# Nanobody substitutions against a DUF971 domain-containing protein

The target was a DUF971 domain-containing protein from a Chloroflexota bacterium.

Target sequence: MMQITWEGGHVSSYRGEQLRWACPCAECRGEAGAPGRLSRVRNLPDEELRIQDVTLVGQYALQIRFDSGHATGLYSFSYLRSLDRADRPG

Starting nanobody, numbered sequentially: QVQLVESGGGLAQAGGSLRLSCAASGRISSGGVTAWFRQPPGKEREFVAAGFPIPGVTYYADSVKGRFTISRDNAKNTVYLQMNSLKPEDTAVYYCAADFGTGSIRIDGYAYWGQGTQVTVSS

Here is the predicted structure of the unmutated complex.
Amino acid sequence: MMQITWEGGHVSSYRGEQLRWACPCAECRGEAGAPGRLSRVRNLPDEELRIQDVTLVGQYALQIRFDSGHATGLYSFSYLRSLDRADRPG
Amino acid sequence: QVQLVESGGGLAQAGGSLRLSCAASGRISSGGVTAWFRQPPGKEREFVAAGFPIPGVTYYADSVKGRFTISRDNAKNTVYLQMNSLKPEDTAVYYCAADFGTGSIRIDGYAYWGQGTQVTVSS
């Protein structure tokens, strides 16, 4: 479980599965009128859902690598904040 | 050349709390990631928690989420592990680990390790 403490002290919690299904990369979300990979599946193996590492990028985003090797998602802090508001009380 | 020293281990009752400290002899706050690991009796060492010094991003193993909290005091060059709602399964040697310059929370591959502190939780 990943946690972020925002300015003001609010704490957001994110599960690996939540982050994987919300991956913002072009492959997962879709591009150029094509539906993304994740819109075409209903289940992912456990290795796709387990976080292997979290890397700070440019002080504005996190790159998240999963055990499967998938690491193309760049999760801005503004995007992560929007996920917390959409996925309550979870 | 960083030296890490854990303290605060000991005996606790199930349901109790302990706070572990990891003091560093170098600047662990200068972008380094600090993590806690534990080795239960007869088992391999396992990841517990890690965090960036800034921003406040932390990652917890599922077995400890909601019960353990990693924090730090950059002025004291110290990282803490607050352990609440302790269970006998939390019995282990707890290790502080660090890596510098990567900007990455990882479940393994840390370069610097402390000697460990024993935590024993009785039922």

Nothing was measured in the lab, so every structure and binding effect below is a model's prediction.

## Design 1: Tyr59Gly

As a result of Tyr59Gly, predicted affinity toward the target fell. In the parent, here the starting nanobody, Tyr59 in CDR2 lay against the target's Met1, Met2 and Ile51. With glycine there, the model found no reliable binding arrangement. Glycine removes the side chain and loosens the backbone, and either could have weakened the grip on this hydrophobic patch. Tyr59 stayed.

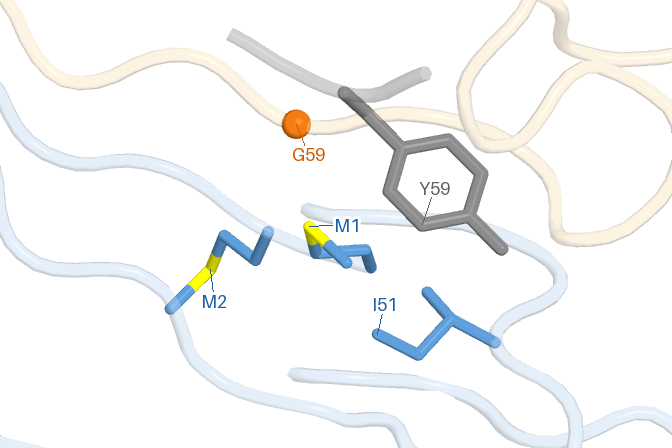
Tyr59Gly beside target Met1, Met2 and Ile51, with the old side chain in gray, the new residue in orange and target residues in blue. In every panel, a dashed line is a polar contact in that particular model; some don't hold up in repeat predictions, and the text doesn't count them.

## Design 2: Ile105Pro

Ile105Pro probably left the binder holding the target less tightly, according to the prediction. Ile105 in CDR3 had made a backbone-to-backbone hydrogen bond with target Val54, whereas the variant could not be placed with confidence. Proline has no amide hydrogen to donate and restricts backbone angles, so it plausibly disrupted pairing with that target strand. The parent was kept.

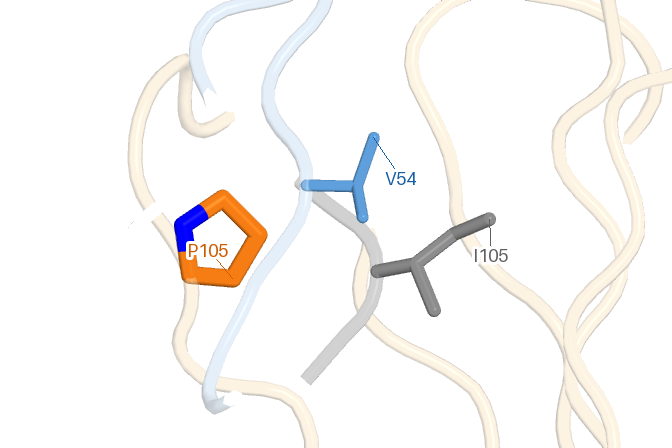
Ile105Pro near target Val54, with the variant laid onto the parent's pose.

## Design 3: Pro55Phe, Val57Tyr, Tyr59Ile and Arg106Asn

The substitutions were Pro55Phe, Val57Tyr, Tyr59Ile and Arg106Asn, and the modelled effect was a looser hold. In the parent's CDR2, Pro55 touched target Leu56 and Phe77, Val57 sat among target Met2, Leu62 and Phe77, and Tyr59 covered the neighbouring patch. Arg106 in CDR3 leaned on target Asp53.

No dependable pose emerged. Two new aromatic rings may have crowded a surface that suited smaller residues, but no single substitution could be blamed. None was carried forward.

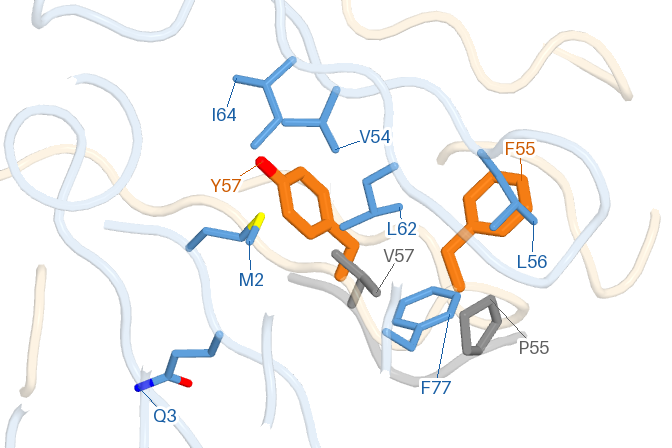
Val57Tyr and Pro55Phe laid onto the parent's pose, among target residues including Met2, Leu56, Leu62 and Phe77.

## Design 4: Tyr59Met

Compared with the parent, Tyr59Met produced roughly equivalent predicted binding. Methionine kept the contacts with target Met2 and Ile51 and exchanged Met1 for Val54. Nearby, binder Pro53 and Ile54 reached target Leu56, and Ile54 also met target Gln59. Meanwhile, binder Phe52, Pro55 and Val57 lost touch with target Thr55, Phe77 and Met2, respectively.

Set beside the glycine result, this suggested that position 59 needed hydrophobic bulk more than a ring as such. With no clear gain, tyrosine stayed.

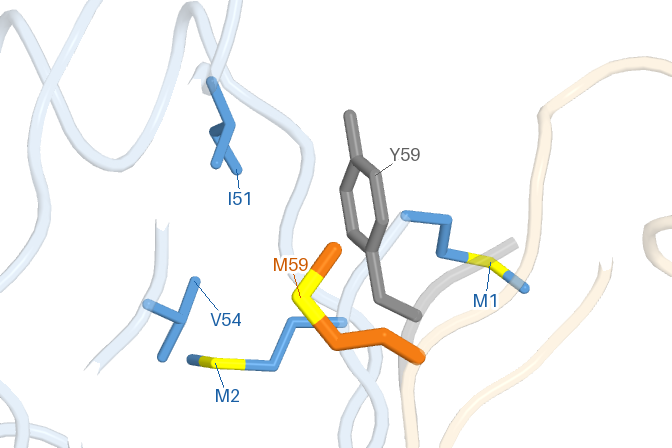
Tyr59Met with target Met1, Met2, Ile51 and Val54.

## Design 5: Phe52Leu, Ser104Asn, Ile107Phe and Asp108Tyr

Per the model, combining Phe52Leu, Ser104Asn, Ile107Phe and Asp108Tyr probably impaired recognition of the target. Phe52 in CDR2 had spanned target Val54, Thr55 and Leu56. In CDR3, Ser104 had hydrogen-bonded to target Thr55, Ile107 had only grazed target Ile51 and Gln52, and Asp108 had made no lasting contact.

The variant's placement was too uncertain to read new contacts. Shrinking Phe52 or disturbing the serine's bond could have cost it the same stretch of target strand, though neither was tested alone. The parent stood.

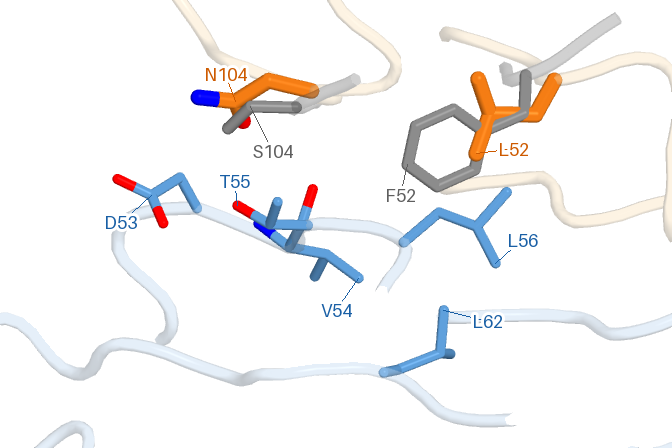
Phe52Leu and Ser104Asn with target Asp53, Val54, Thr55, Leu56 and Leu62.

## Design 6: Gly56Asp

With Gly56Asp, computed affinity was neither appreciably gained nor lost. Gly56 in CDR2 had formed a main-chain hydrogen bond with target Thr5. Aspartate preserved it and also rested against that threonine. Binder Val57 traded target Phe77 for Ile4, and binder Ile107 settled against target Gln52. The backbone bond apparently did not require glycine, but the added side chain brought no net benefit and was not adopted.

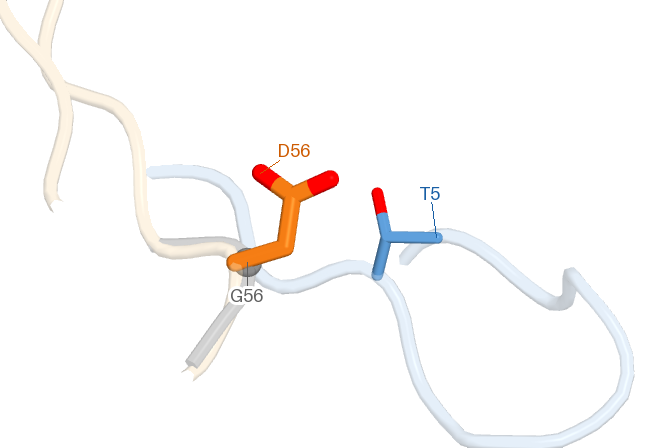
Gly56Asp beside target Thr5.

## Design 7: Pro55Val

Going by the prediction, Pro55Val probably left the nanobody binding more tightly. Proline at this CDR2 position had touched target Leu56 and Phe77, while valine touched only Leu56. The new contacts came from its neighbours: binder Ile54 met target Leu56 and Gln59, and binder Val57 added target Ile4.

Removing the proline ring may have let the loop settle more comfortably while keeping a small hydrophobic group against the leucine. This design became the parent.

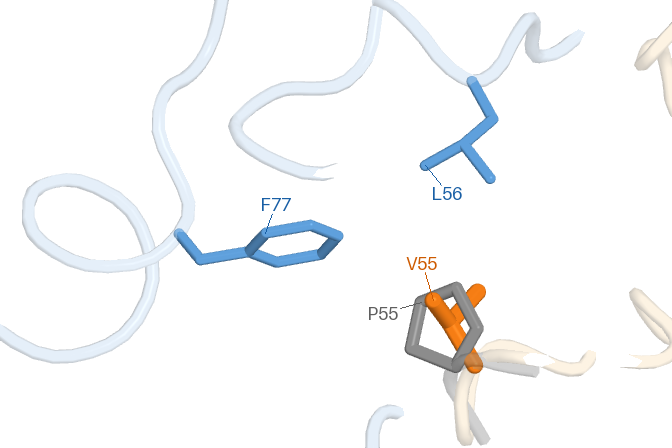
Pro55Val with target Leu56 and Phe77.

## Design 8: Gly56Asp, Tyr59Gly, Ile105Leu and Arg106Leu

This design combined Gly56Asp, Tyr59Gly, Ile105Leu and Arg106Leu, and its predicted hold was far looser. In the parent, Gly56 and Ile105 had paired with the backbones of target Thr5 and Val54, Tyr59 had covered target Met1, Met2 and Ile51, and Arg106 had touched target Asp53. The variant yielded no trustworthy complex.

Tyr59Gly was the obvious suspect, since it had hurt alone and Gly56Asp had not. The two leucines may have added to the damage, for instance by removing a positive charge near target Asp53. All four were discarded.

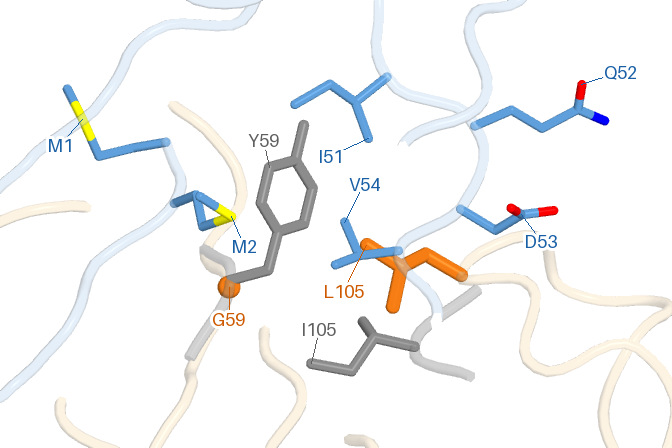
Tyr59Gly and Ile105Leu laid onto the parent's pose, with target Met1, Met2 and Ile51 through Val54.

## Design 9: Gly103Asn

Gly103Asn produced tighter modelled binding than the parent. Gly103 in CDR3 had offered target Leu56 only a backbone hydrogen bond. Asparagine retained that bond and also packed against the leucine. The extra contact may have helped, as may the replacement of a flexible glycine in a segment that must hold still to pair with a strand. Asn103 joined Val55 in the new parent.

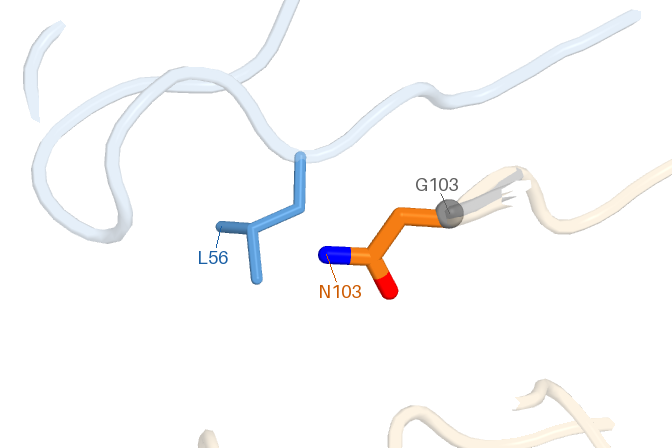
Gly103Asn beside target Leu56.

## Design 10: Asn103Asp and Ser104Val

The model indicated that Asn103Asp with Ser104Val severely impaired recognition. Asn103 had bonded to and rested on target Leu56, and Ser104 had done the same with target Thr55. Afterwards the binder had no convincing position on the target.

Valine lacks serine's hydrogen-bonding hydroxyl, and aspartate would bring a negative charge beside a hydrophobic leucine. Either could have been costly, and the pair did not separate them. The parent was unchanged.

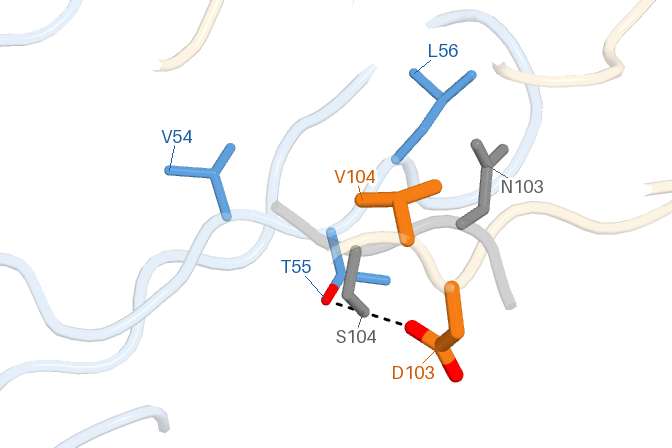
Asn103Asp and Ser104Val with target Val54, Thr55 and Leu56.

## Design 11: Ser104Thr

As a result of Ser104Thr, expected affinity stayed about where it was. Threonine kept serine's hydrogen bond and packing with target Thr55 and added a contact with target Asp53. It has nearly the shape of valine but carries a hydroxyl, so its tolerance fitted the idea that hydrogen bonding mattered here. The parent kept serine.

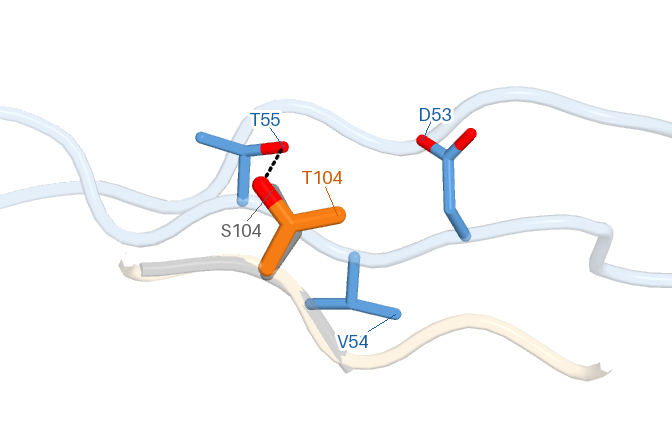
Ser104Thr with target Asp53, Val54 and Thr55.

## Design 12: Ile54Gly and Ser104Thr

Ile54Gly with Ser104Thr probably left the nanobody binding about as tightly in the model. Thr104 again bonded to target Thr55 and touched Asp53, while glycine gave up the contacts that Ile54 in CDR2 had made with target Leu56 and Gln59.

Because Ser104Thr alone had been neutral, the isoleucine side chain appeared dispensable. That also cast doubt on its contacts as the reason Pro55Val had helped. The parent was retained.

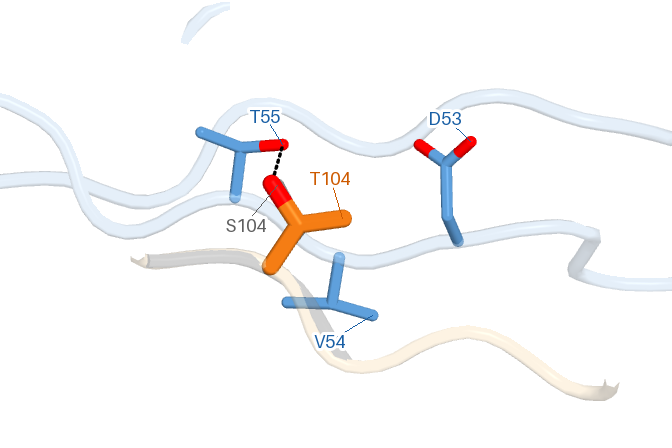
Ser104Thr in the double variant, with target Asp53, Val54 and Thr55.

## Design 13: Ser104Thr and Ile107Phe

The change was Ser104Thr plus Ile107Phe, and the computed effect was a tighter hold. In the parent, Ile107 had packed against target Gln52 and bonded to its backbone. Phenylalanine lost that bond but lay across both target Ile51 and Gln52. Thr104 kept the hydrogen bond to target Thr55 while its packing shifted to Asp53. Binder Ile54 came away from target Leu56, and binder Arg106 from target Asp53.

Since threonine alone had changed little, the gain probably came from the larger ring reaching hydrophobic Ile51, perhaps with help from Thr104. Ile107Phe had also appeared in Design 5, where its companions may have masked a benefit. Both substitutions were carried forward.

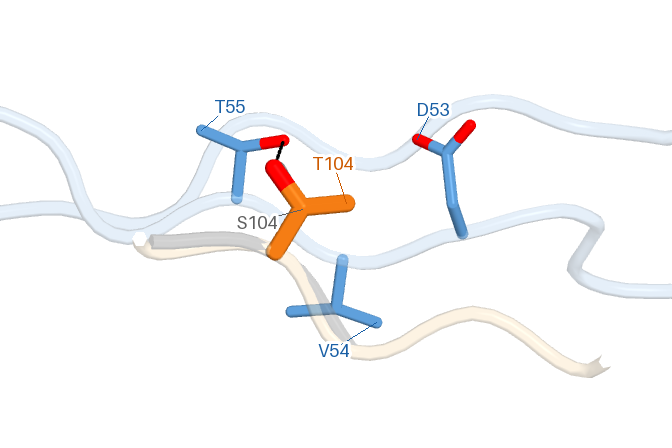
Ser104Thr in this design, shown with target Asp53, Val54 and Thr55.

## Design 14: Val55Ile, Asn103Thr, Thr104Asn and Asp108Tyr

Against the parent, Val55Ile, Asn103Thr, Thr104Asn and Asp108Tyr together produced much looser predicted binding. Ile55 kept valine's contact with target Leu56 and added Phe77. Thr103 preserved the backbone bond to target Leu56, adding packing and a further hydrogen bond there. Asn104 kept threonine's contacts and gained a hydrogen bond to target Asp53. Position 108 still had no steady partner.

These contacts did not explain the large drop. Asn104 and Tyr108 had both been in Design 5 too, but neither was isolated. The set was dropped.

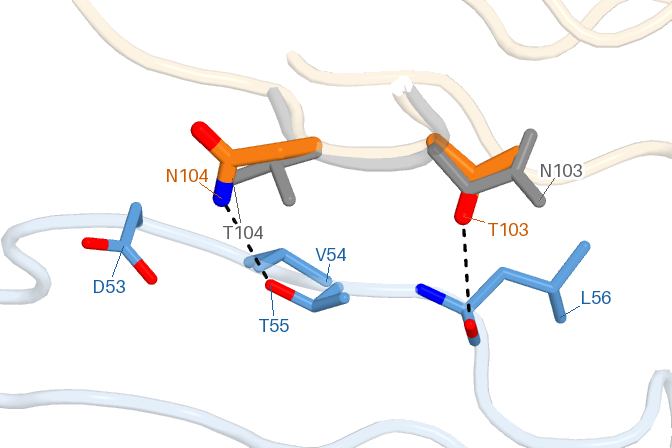
Thr104Asn and Asn103Thr with target Asp53, Val54, Thr55 and Leu56.

## Design 15: Thr102Ser

Per the model, Thr102Ser probably left recognition intact. Neither residue at this CDR3 position touched the target consistently, so losing a methyl group presumably mattered little. Thr102 stayed.

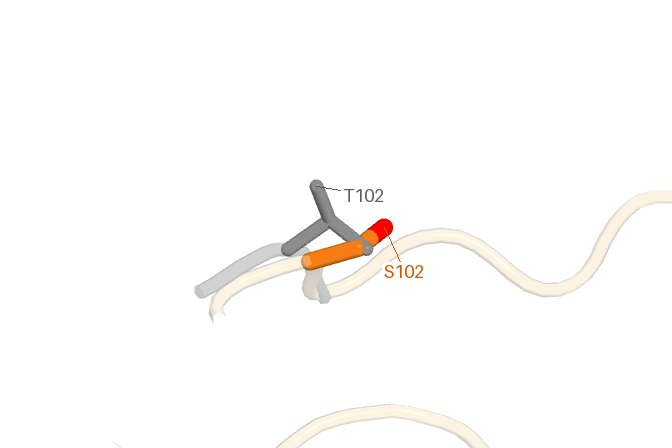
Thr102Ser, with no target residue near enough to be drawn.

## Design 16: Ile28Thr, Pro53Leu, Gly101Asp and Gly109Asn

As a result of Ile28Thr, Pro53Leu, Gly101Asp and Gly109Asn, predicted affinity rose. Position 28 lay in CDR1, 53 in CDR2, and 101 and 109 in CDR3, and none held a steady target contact before or after. Binder Ile54 regained target Leu56, but that contact had seemed dispensable, so the interface offered little explanation.

Replacing a proline and two glycines may have changed which loop shapes were preferred, though no one substitution could be credited. All four were kept.

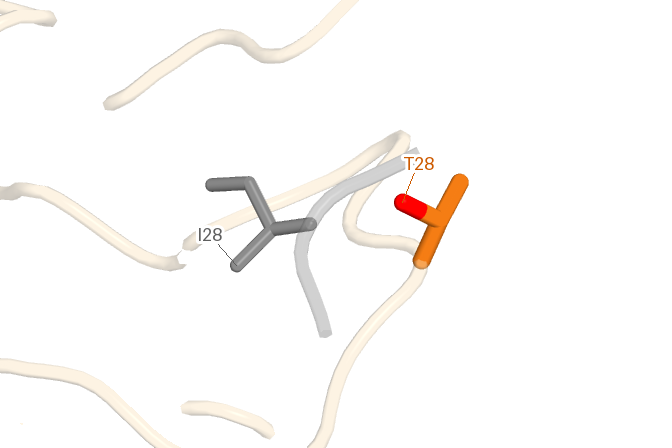
Ile28Thr, with no target residue close enough to show.

## The resulting nanobody

Design 16 was the best overall, with a confidently modelled interface and far better predicted binding than the start. It carried Ile28Thr, Pro53Leu, Pro55Val, Gly101Asp, Gly103Asn, Ser104Thr, Ile107Phe and Gly109Asn.

Final sequence: QVQLVESGGGLAQAGGSLRLSCAASGRTSSGGVTAWFRQPPGKEREFVAAGFLIVGVTYYADSVKGRFTISRDNAKNTVYLQMNSLKPEDTAVYYCAADFDTNTIRFDNYAYWGQGTQVTVSS

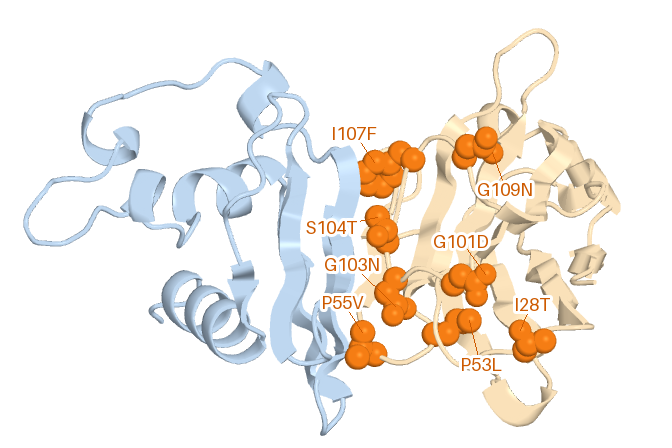
The whole final complex, with the target in pale blue, the binder in pale orange and side chains that differ from the start as orange spheres.

## What this target wants from a binder

The predictions favored backbone pairing along two target strands. Binder Gly56, Thr58 and framework Tyr60 bonded to target Thr5, Gln3 and Met1, while binder Asn103 and Ile105 bonded to target Leu56 and Val54.

Around those bonds, they favored hydrophobic side chains on the binder: a bulky tyrosine or methionine at 59, valine over proline at 55, and probably phenylalanine at 107 against target Ile51. Binder Phe52 and Val57 stayed central to the packing, although their replacements were only tried in groups. In CDR3, asparagine was preferred to glycine at 103, and serine or threonine at 104 supplied a hydroxyl for target Thr55. Binder positions 54, 56 and 102 tolerated the substitutions tried, and loop residues outside the interface also appeared worth varying.

The predictions argued most directly against glycine at 59 and proline at 105. Less certainly, because they came in combinations, they disfavored aromatics at 55 and 57, Asp103 with Val104, and Asn104 with Tyr108. Extra contacts alone were no guarantee of tighter predicted binding.